Editing a nanobody against a Streptomycetaceae HNH endonuclease

The target is an HNH endonuclease from Streptomycetaceae, possibly a single domain of it, and the binder is a 112-residue nanobody. Every structure and binding effect described here comes from computation, and none has been measured. Both chains are numbered sequentially, with no antibody numbering scheme.

Target sequence: MKRPGNVLTAVLAAHGGRCACHGACGKTHTGDDERCNATHSAKNKPLLAAPQTPHASEVQNAAAPLAELRPWCWACWRDALAAERARVSEQRSQELADMQIDLFDIGTDTAA

Starting design: EVQLVESGGGLVQAGGSLRLSCVASGITVSDAFMAWYRQPPGNERDWVATIDQGLTSYADSVKGRFTVSRDNAKNTLYLQMNSLEPEDTATYYCWDYDNDIWGQGTLVTVSS

The predicted pose of the binder on its target:
């Protein structure tokens, strides 16, 4: 389900026309309040309405309620999303490694 | 090498519909941050719509009438344009953010 076409306008009205990133992208932002300085350009590079905390899942990001959305410049959003996906991928790898330890203990009784 | 090729433009009467296609090579459309822009005759290029992995947004002038979508099997980005108006007359371009690559454009003319 797609959100209404006026979602970006509502997010800009609520949060201003400046990227909301405080460093989730992995960059150290210089300037007031340590926040990205990129601004909305409706004709050229609009900000993106996206969750304040990126989800690794495309479906979860697309379904986020209006209240969770913030304005993002495209560069910061792409980097923050990639960072969250990397974090989740590492967590899944650790969980699989832990499960393999358990299966090894159980699987010693099973003939291949 | 990244290439984007738009097609589907043409002459259409007001109230009509068109679907534009942007066939990509050298990138995977499902992973790409892509956008549609348009350049009306004698005017600057304006942003129309953005898609990044399920996050879509639209310019106010096209909301409710235009829909961006993907066909991952054909590696193609679409712009479905409904309820066309004469002010939608423009050359339409697809654009890939990560590589800063534009297609050649496809002309849409909407007659009254």
């Amino acid at each position: 389900m797609k959100r209404p076409g006026n979602v970006l306008t509502a997010v800009l009205a609520a949060h201003g026309g400046r990227c909301a990133c405080h460093g989730a992208c992995g960059k150290t932002h210089t300037g007031d309040d340590e926040r990205c300085n990129a601004t909305h350009s409706a004709k050229n590079k609009p900000l993106l309405a996206a969750p304040q905390t990126p989800h690794a899942s495309e479906v979860q990001n697309a379904a986020a309620p209006l209240a969770e959305l913030r304005p993002w410049c495209w560069a910061c959003w792409r980097d923050a999303l990639a960072a969250e996906r990397a974090r989740v991928s590492e967590q899944r790898s650790q969980e699989l490694a832990d499960m393999q330890i358990d299966l090894f203990d159980i699987g010693t009784d099973t003939a291949a | 090498e990244v290439q984007l090729v738009e097609s589907g433009g043409g002459l259409v009467q007001a109230g009509g519909s068109l679907r534009l296609s942007c066939v990509a090579s050298g990138i995977t459309v499902s992973d790409a941050f892509m956008a549609w822009y348009r350049q009306p005759p004698g005017n600057e290029r304006d942003w129309v719509a953005t898609i990044d992995q399920g996050l879509t947004s639209y310019a106010d002038s096209v909301k409710g009438r235009f829909t961006v979508s993907r066909d991952n099997a054909k590696n193609t980005l679409y712009l479905q344009m409904n309820s066309l108006e004469p002010e939608d007359t423009a050359t339409y371009y697809c654009w890939d953010y990560d590589n800063d690559i534009w297609g050649q454009g496809t002309l849409v003319t909407v007659s009254s």

The starting design sits against a target helix bearing W74, W77 and R78. Binder residues F33 in CDR1 and W95 and Y97 in CDR3 pack on W74, while the binder's D52 and D98 form salt bridges with R78. CDR2 reaches across to the target's L48, A50 and E58, and the framework meets the loop around target K43 and the stretch from G5 to T9. This design is the first baseline. Each mutant is made from the current baseline and compared with it.

The first mutant combines G to S at position 54 with D to Y at position 98, and it ranks far lower. In the baseline, the backbone of binder G54 hydrogen-bonds to target E58, and binder D98 pairs with target R78. The mutant has no reliable pose, so its contacts are unknown. Tyrosine gives up the negative charge and serine restricts the backbone, and either could be responsible.

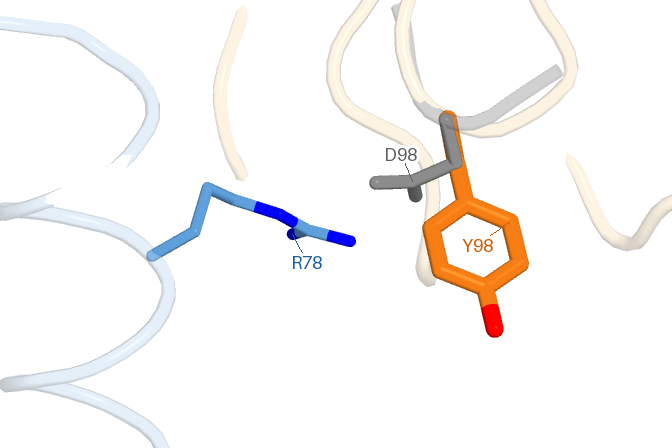
D to Y at position 98 beside target R78, overlaid on the baseline pose, with the old side chain gray, the new one orange and target residues blue. Here and below, any dashes link polar atoms that lie close in one sampled model; the text counts only contacts that most of the models share.

G to Q at position 54, made alone, is predicted to destabilize the complex severely. The model cannot place this mutant with confidence. Glycine can adopt backbone angles that other residues find costly, so CDR2 may rely on it to turn beside target E58.

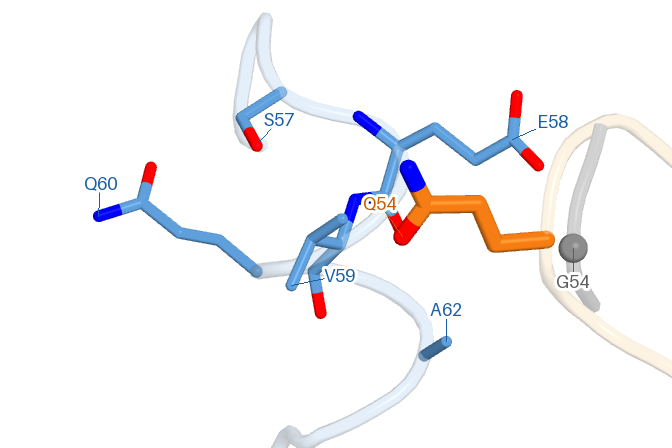
G to Q at position 54, overlaid on the baseline pose, with target S57, E58, V59, Q60 and A62.

With A to S at position 32 and Y to M at position 97, the binder is much less likely to bind, by the model. Binder A32 only grazes target R78, whereas binder Y97 lies against both W74 and R78. No dependable pose emerges. Methionine lacks a flat ring to lay against tryptophan and arginine, which makes it a plausible cause, though the pair does not isolate it.

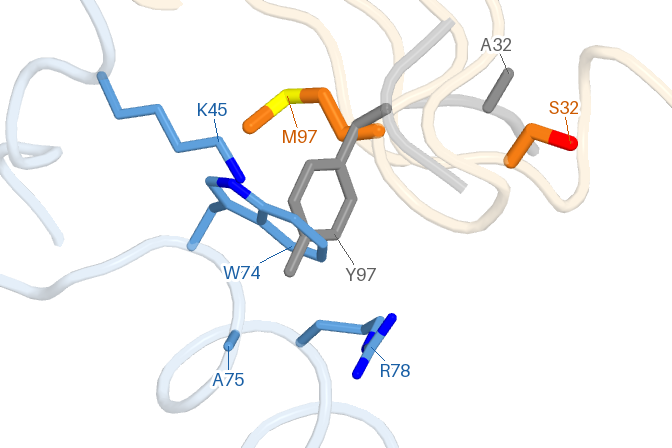
Y to M at position 97 and A to S at position 32, with target K45, W74, A75 and R78.

T to E at position 50 is computed to be strongly unfavorable. The binder's threonine makes only light contact with target W74, and the mutant's placement is uncertain. Glutamate would probably put a charge into a nonpolar patch, where it would shed water with no partner to compensate.

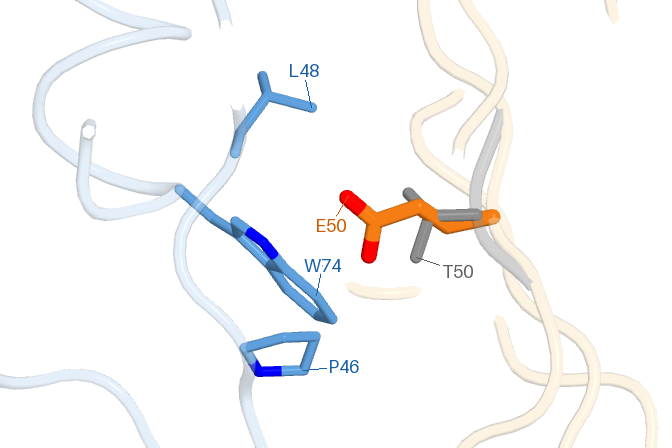
T to E at position 50, overlaid on the baseline pose, near target P46, L48 and W74.

The next edit is S to V at position 57, and the modelled interface deteriorates sharply. Binder S57 just brushes target L48. Valine might seem a natural neighbor for leucine, yet no convincing pose is found. Its branch close to the backbone may fit badly, or the site may prefer a side chain that can hydrogen-bond.

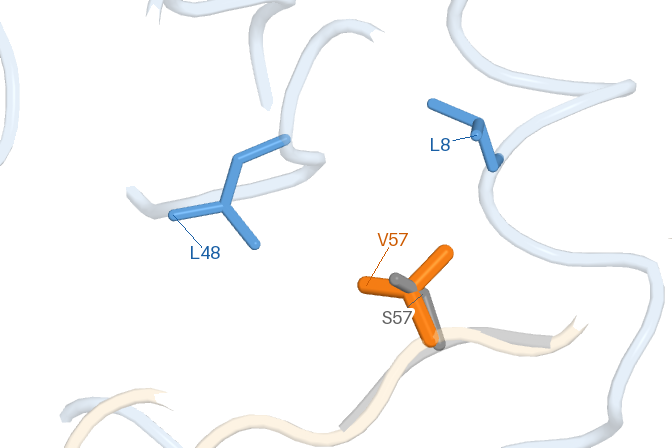
S to V at position 57, overlaid on the baseline pose, near target L8 and L48.

Pairing W to I at position 95 with Y to M at position 97 gives a mutant that ranks far below the baseline. Both of the binder's original rings rest on target W74, and Y97 also covers R78. The mutant does not settle into a trustworthy pose. Both replacements are hydrophobic, so the result suggests that ring shape and area matter here, without showing which loss costs more.

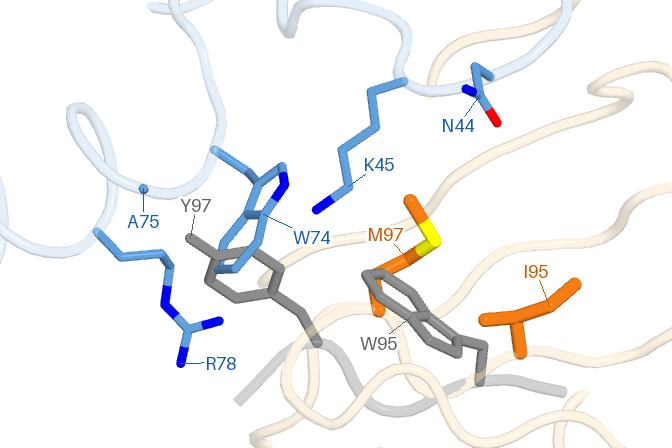
W to I at position 95 and Y to M at position 97, with target N44, K45, W74, A75 and R78.

D to E at position 31, together with A to S at position 32, leaves the ranking essentially unchanged. Binder residue 31 hydrogen-bonds to target R78 through its backbone, which glutamate does as aspartate did, and residue 32 still only grazes R78. The baseline stays as it is. Since serine 32 is tolerated here, methionine 97 becomes the likelier culprit in their earlier pairing.

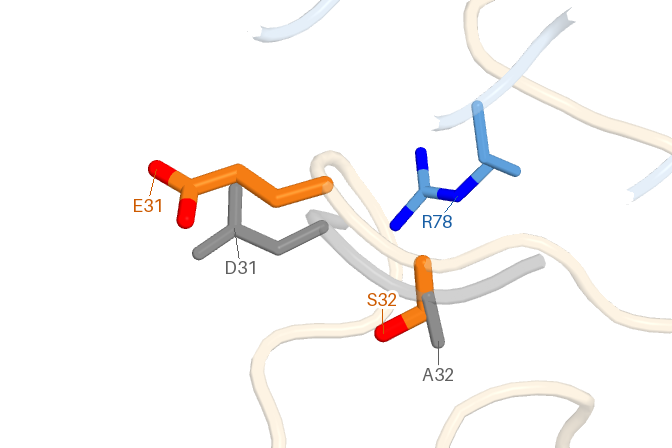
D to E at position 31 and A to S at position 32, beside target R78.

S to N at position 57 is predicted to stabilize the complex greatly. Where serine hardly reached target L48, asparagine packs against L48 and A49 and hydrogen-bonds to the backbone of A49. These residues lie in a strand, whose exposed backbone is a good partner for an amide, and that probably anchors CDR2. Elsewhere, binder W47 gains target L8, and binder Y58 (through its backbone) and D60 gain hydrogen bonds to target N6, although binder L55 leaves target N61. This mutant becomes the baseline.

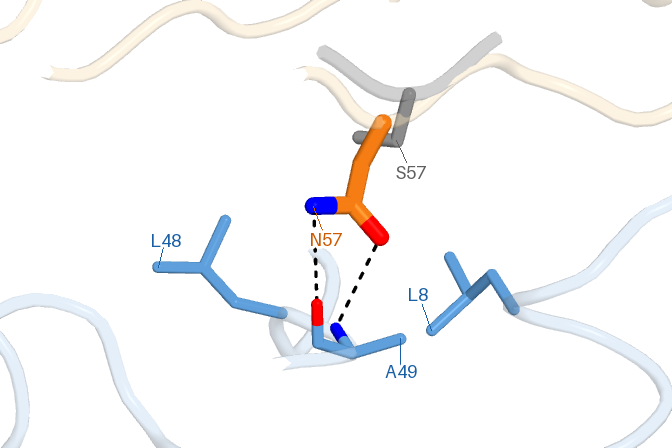
S to N at position 57, with target L8, L48 and A49.

F to R at position 33 and N to D at position 57 together are computed to be highly unfavorable. In the baseline, binder F33 sits among target L48, W74 and R78, while binder N57 holds the strand. The model offers no firm pose for the mutant. Arginine would bring a positive charge near R78, and aspartate lacks the amide's ability to donate a hydrogen bond. Either could explain the result.

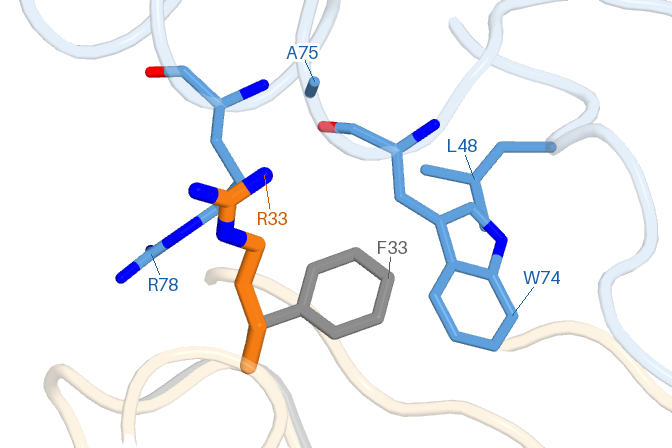
F to R at position 33, overlaid on the baseline pose, with target L48, W74, A75 and R78.

A mutant with N to Q at position 57 and Y to P at position 97 ranks lower. Glutamine keeps the hydrogen bond to the backbone of target A49, adds one to that of L47, and packs on L8 and L48. Proline retains target W74 but loses the tyrosine's contact with R78. Binder Y37 gains packing on target N44, but the binder's F33, W47 and D60 let go of target L48, L8 and N6, respectively. The longer amide may shift the binder, or the missing ring may be the cost. Either way, an added hydrogen bond does not ensure a better design.

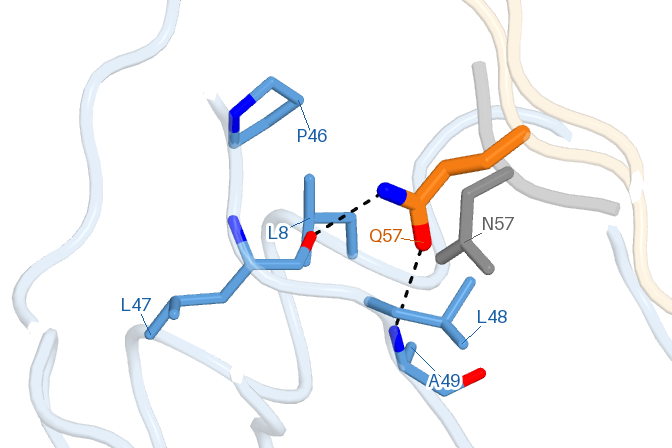
N to Q at position 57, with target L8, P46, L47, L48 and A49.

After F to I at position 33, the modelled interface deteriorates badly. Isoleucine still meets target W74 and R78 but no longer reaches L48, and binder D52 loses its salt bridge to R78. New contacts from binder T50, L55 and Y97 to target W74, N61 and A75, respectively, do not make up for this. The phenyl ring seems to span the gap between the target's strand and helix in a way that isoleucine cannot.

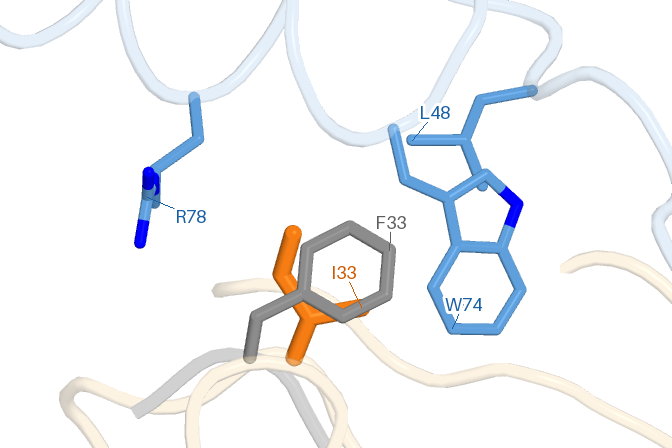
F to I at position 33, with target L48, W74 and R78.

L to F at position 55 with Y to F at position 58 makes binding much less likely, by the model. Binder residue 55 keeps target A50 but trades W77 for N61, and residue 58 loses its backbone hydrogen bond to target N6. Binder D52 parts from target W77 and R78, and binder Q53 from target E58, while binder Y97 picks up target K45. A bulky ring at 55 may displace CDR2, but the edit at 58 could also contribute.

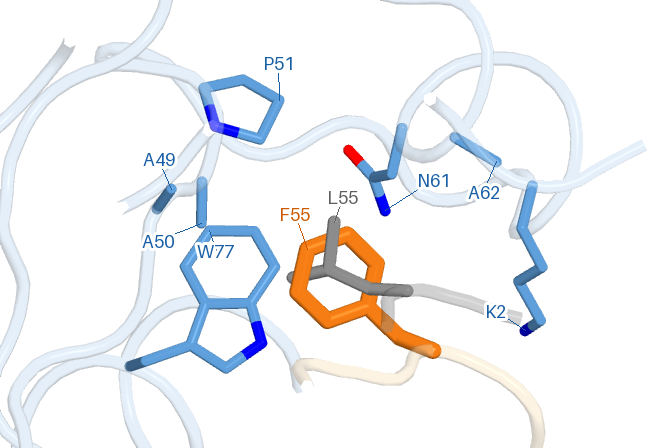
L to F at position 55, with target K2, A49, A50, P51, N61, A62 and W77.

D to W at position 98 is predicted to be strongly destabilizing. It removes the binder aspartate's salt bridge with target R78, and no credible pose remains. An aromatic ring can stack on arginine, but neither tryptophan here nor tyrosine in the earlier pair is favored, which suggests that this position needs the charge.

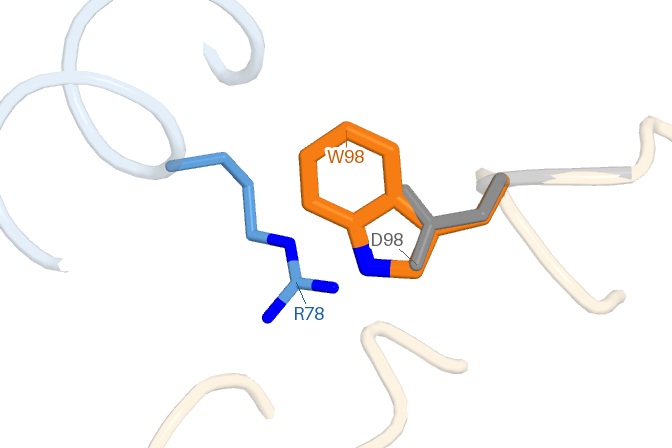
D to W at position 98, overlaid on the baseline pose, beside target R78.

G to I at position 54 is computed to be unfavorable. In this baseline the glycine only skims target E58 and A62. Isoleucine packs on both and on V59, and the backbone of binder A59 gains a hydrogen bond to target N6, so the contacts do not explain the decline. A preference for glycine's backbone freedom would fit all the substitutions tried at 54.

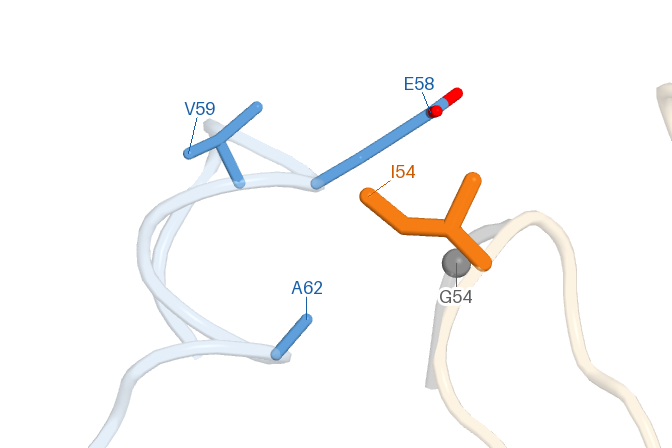
G to I at position 54, with target E58, V59 and A62.

The mutant with T to I at position 56 ranks higher. Neither side chain has a lasting contact with the target, so any benefit appears indirect. Next door, binder L55 gains target P51 and N61 and binder N57 gains target L8, while binder F33 loses target L48. Isoleucine may adjust how CDR2 presents its neighbors. The edit is carried forward into the baseline.

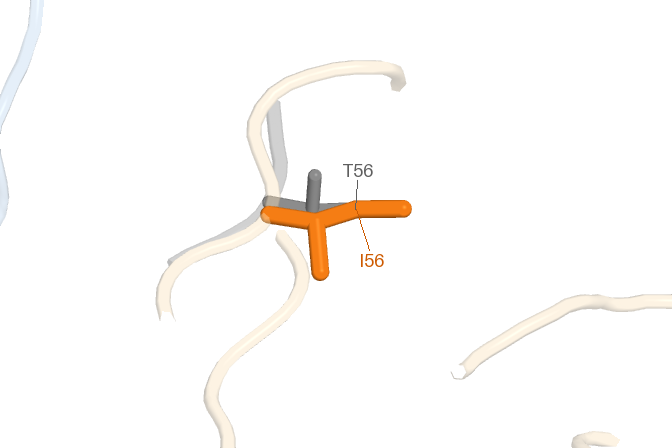
T to I at position 56, with no target residue near enough to be drawn.

D to P at position 52 is computed to be roughly neutral. The binder's aspartate hydrogen-bonds to target W77 and pairs with R78. Proline gives up the salt bridge but packs on target L48 and bonds to W77 through its backbone. The binder's A35, L55 and D98 gain packing on target W74, V7 and R78, respectively, while its D31 and G54 lose backbone hydrogen bonds and L55 leaves target A50. These exchanges seem to cancel, and the baseline keeps D52.

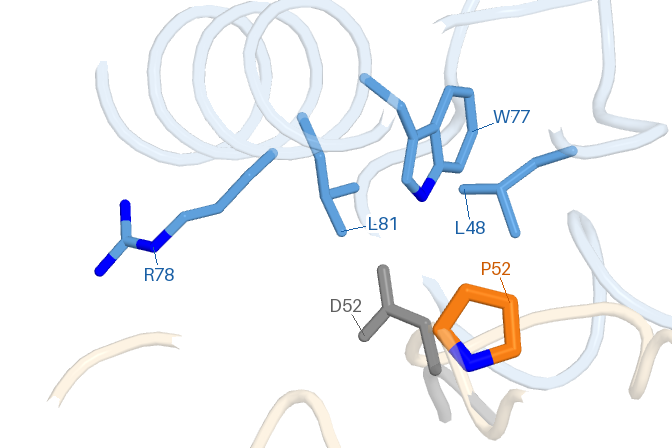
D to P at position 52, with target L48, W77, R78 and L81.

When L to T at position 55 is joined by N to K at position 57, the ranking falls steeply. Binder L55 had lain against target A50, P51, N61 and W77, and binder N57 had bonded to the backbone of target A49. The new pose is too uncertain to read. Threonine brings a hydroxyl to a largely nonpolar spot and lysine replaces a compact amide with a long, charged chain, but their effects cannot be separated.

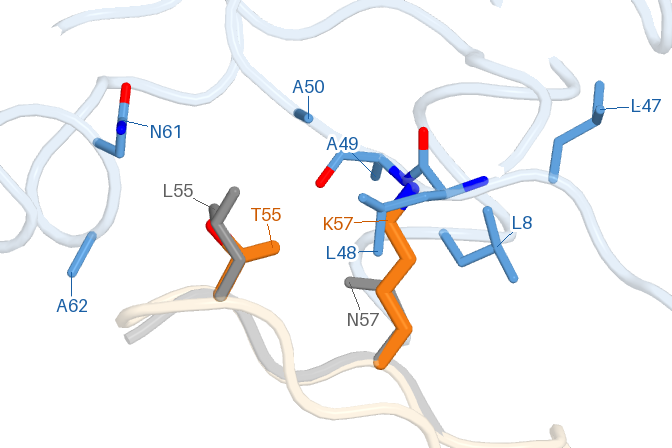
L to T at position 55 and N to K at position 57, overlaid on the baseline pose, with target L8, L47, L48, A49, A50, N61 and A62.

L to V at position 55 plus Y to W at position 97 is predicted to stabilize the complex. Valine keeps target A50 and W77, and exchanges P51 and N61 for L48. Tryptophan covers target W74, A75 and R78 as tyrosine did, without the hydrogen bond to the A75 backbone. Binder F33 and T50 gain packing on target L48 and binder D52 on target R78, while binder Q53 and G54 release target E58. The smaller residue may let CDR2 settle closer, and the larger ring may cover the helix better, though neither can be credited alone. Both edits enter the baseline.

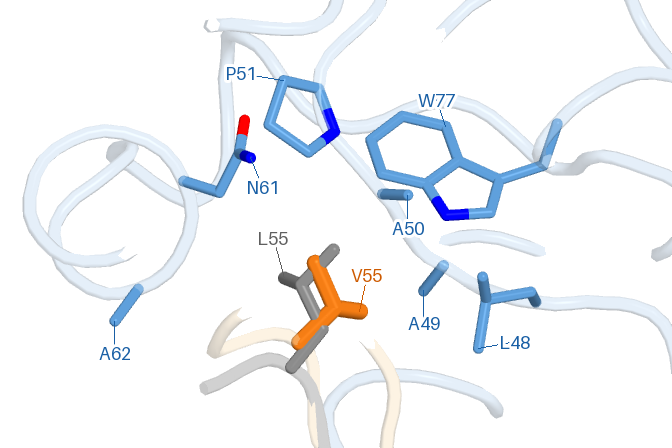
L to V at position 55, with target L48, A49, A50, P51, N61, A62 and W77.

With F to Y at position 33 and N to D at position 57, the modelled interface deteriorates severely. In the baseline, target L48, W74, W77 and R78 surround binder F33, and binder N57 still bonds to target A49. The mutant cannot be placed reliably. Tyrosine's hydroxyl may find no room, or aspartate may be a poor partner for the strand. Aspartate 57 has only been tried alongside an edit at 33, so its own effect remains uncertain.

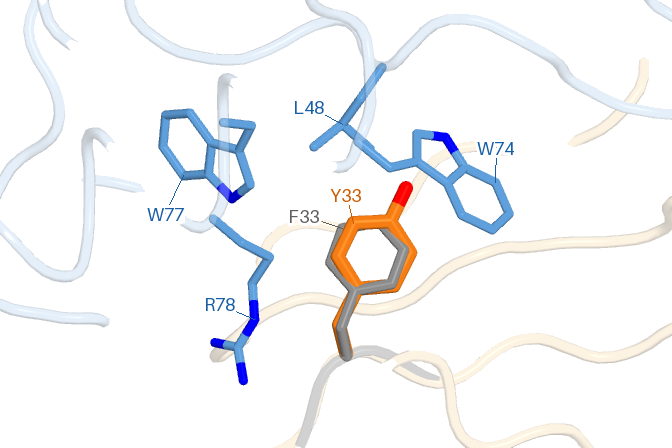
F to Y at position 33, overlaid on the baseline pose, with target L48, W74, W77 and R78.

The best design overall carries L to V at position 55, T to I at position 56, S to N at position 57 and Y to W at position 97. It ranks far above the starting design, and its interface is predicted with confidence.

Final design: EVQLVESGGGLVQAGGSLRLSCVASGITVSDAFMAWYRQPPGNERDWVATIDQGVINYADSVKGRFTVSRDNAKNTLYLQMNSLEPEDTATYYCWDWDNDIWGQGTLVTVSS

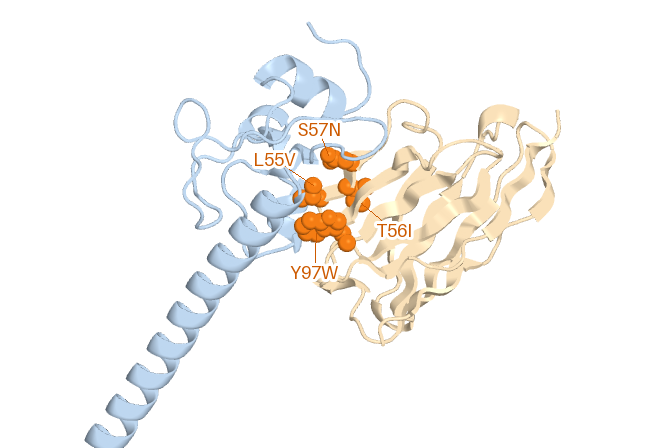
The whole final complex, with the target pale blue, the binder pale orange and the side chains that differ from the start as orange spheres.

The predictions favor a binder that surrounds target W74 and R78 with rings and negative charge: phenylalanine at binder position 33, tryptophan at 95, a large aromatic at 97 and aspartate at 98. The charge at 52 appears more negotiable, since proline does about as well. Along the target's L48 to A50 strand, they favor asparagine at 57 to hydrogen-bond with the backbone, a modest aliphatic side chain at 55 and isoleucine at 56 in a supporting role. The framework's Y37, D46, W47, D60, K63 and R70 hold the rim in the model, though none was varied.

The predictions argue against replacing G54, putting a charge at 50 or valine at 57, exchanging the interface rings for non-aromatic side chains, and trading the charge at 98 for bulk. Charged residues at 57 also fare poorly, though only paired edits test them.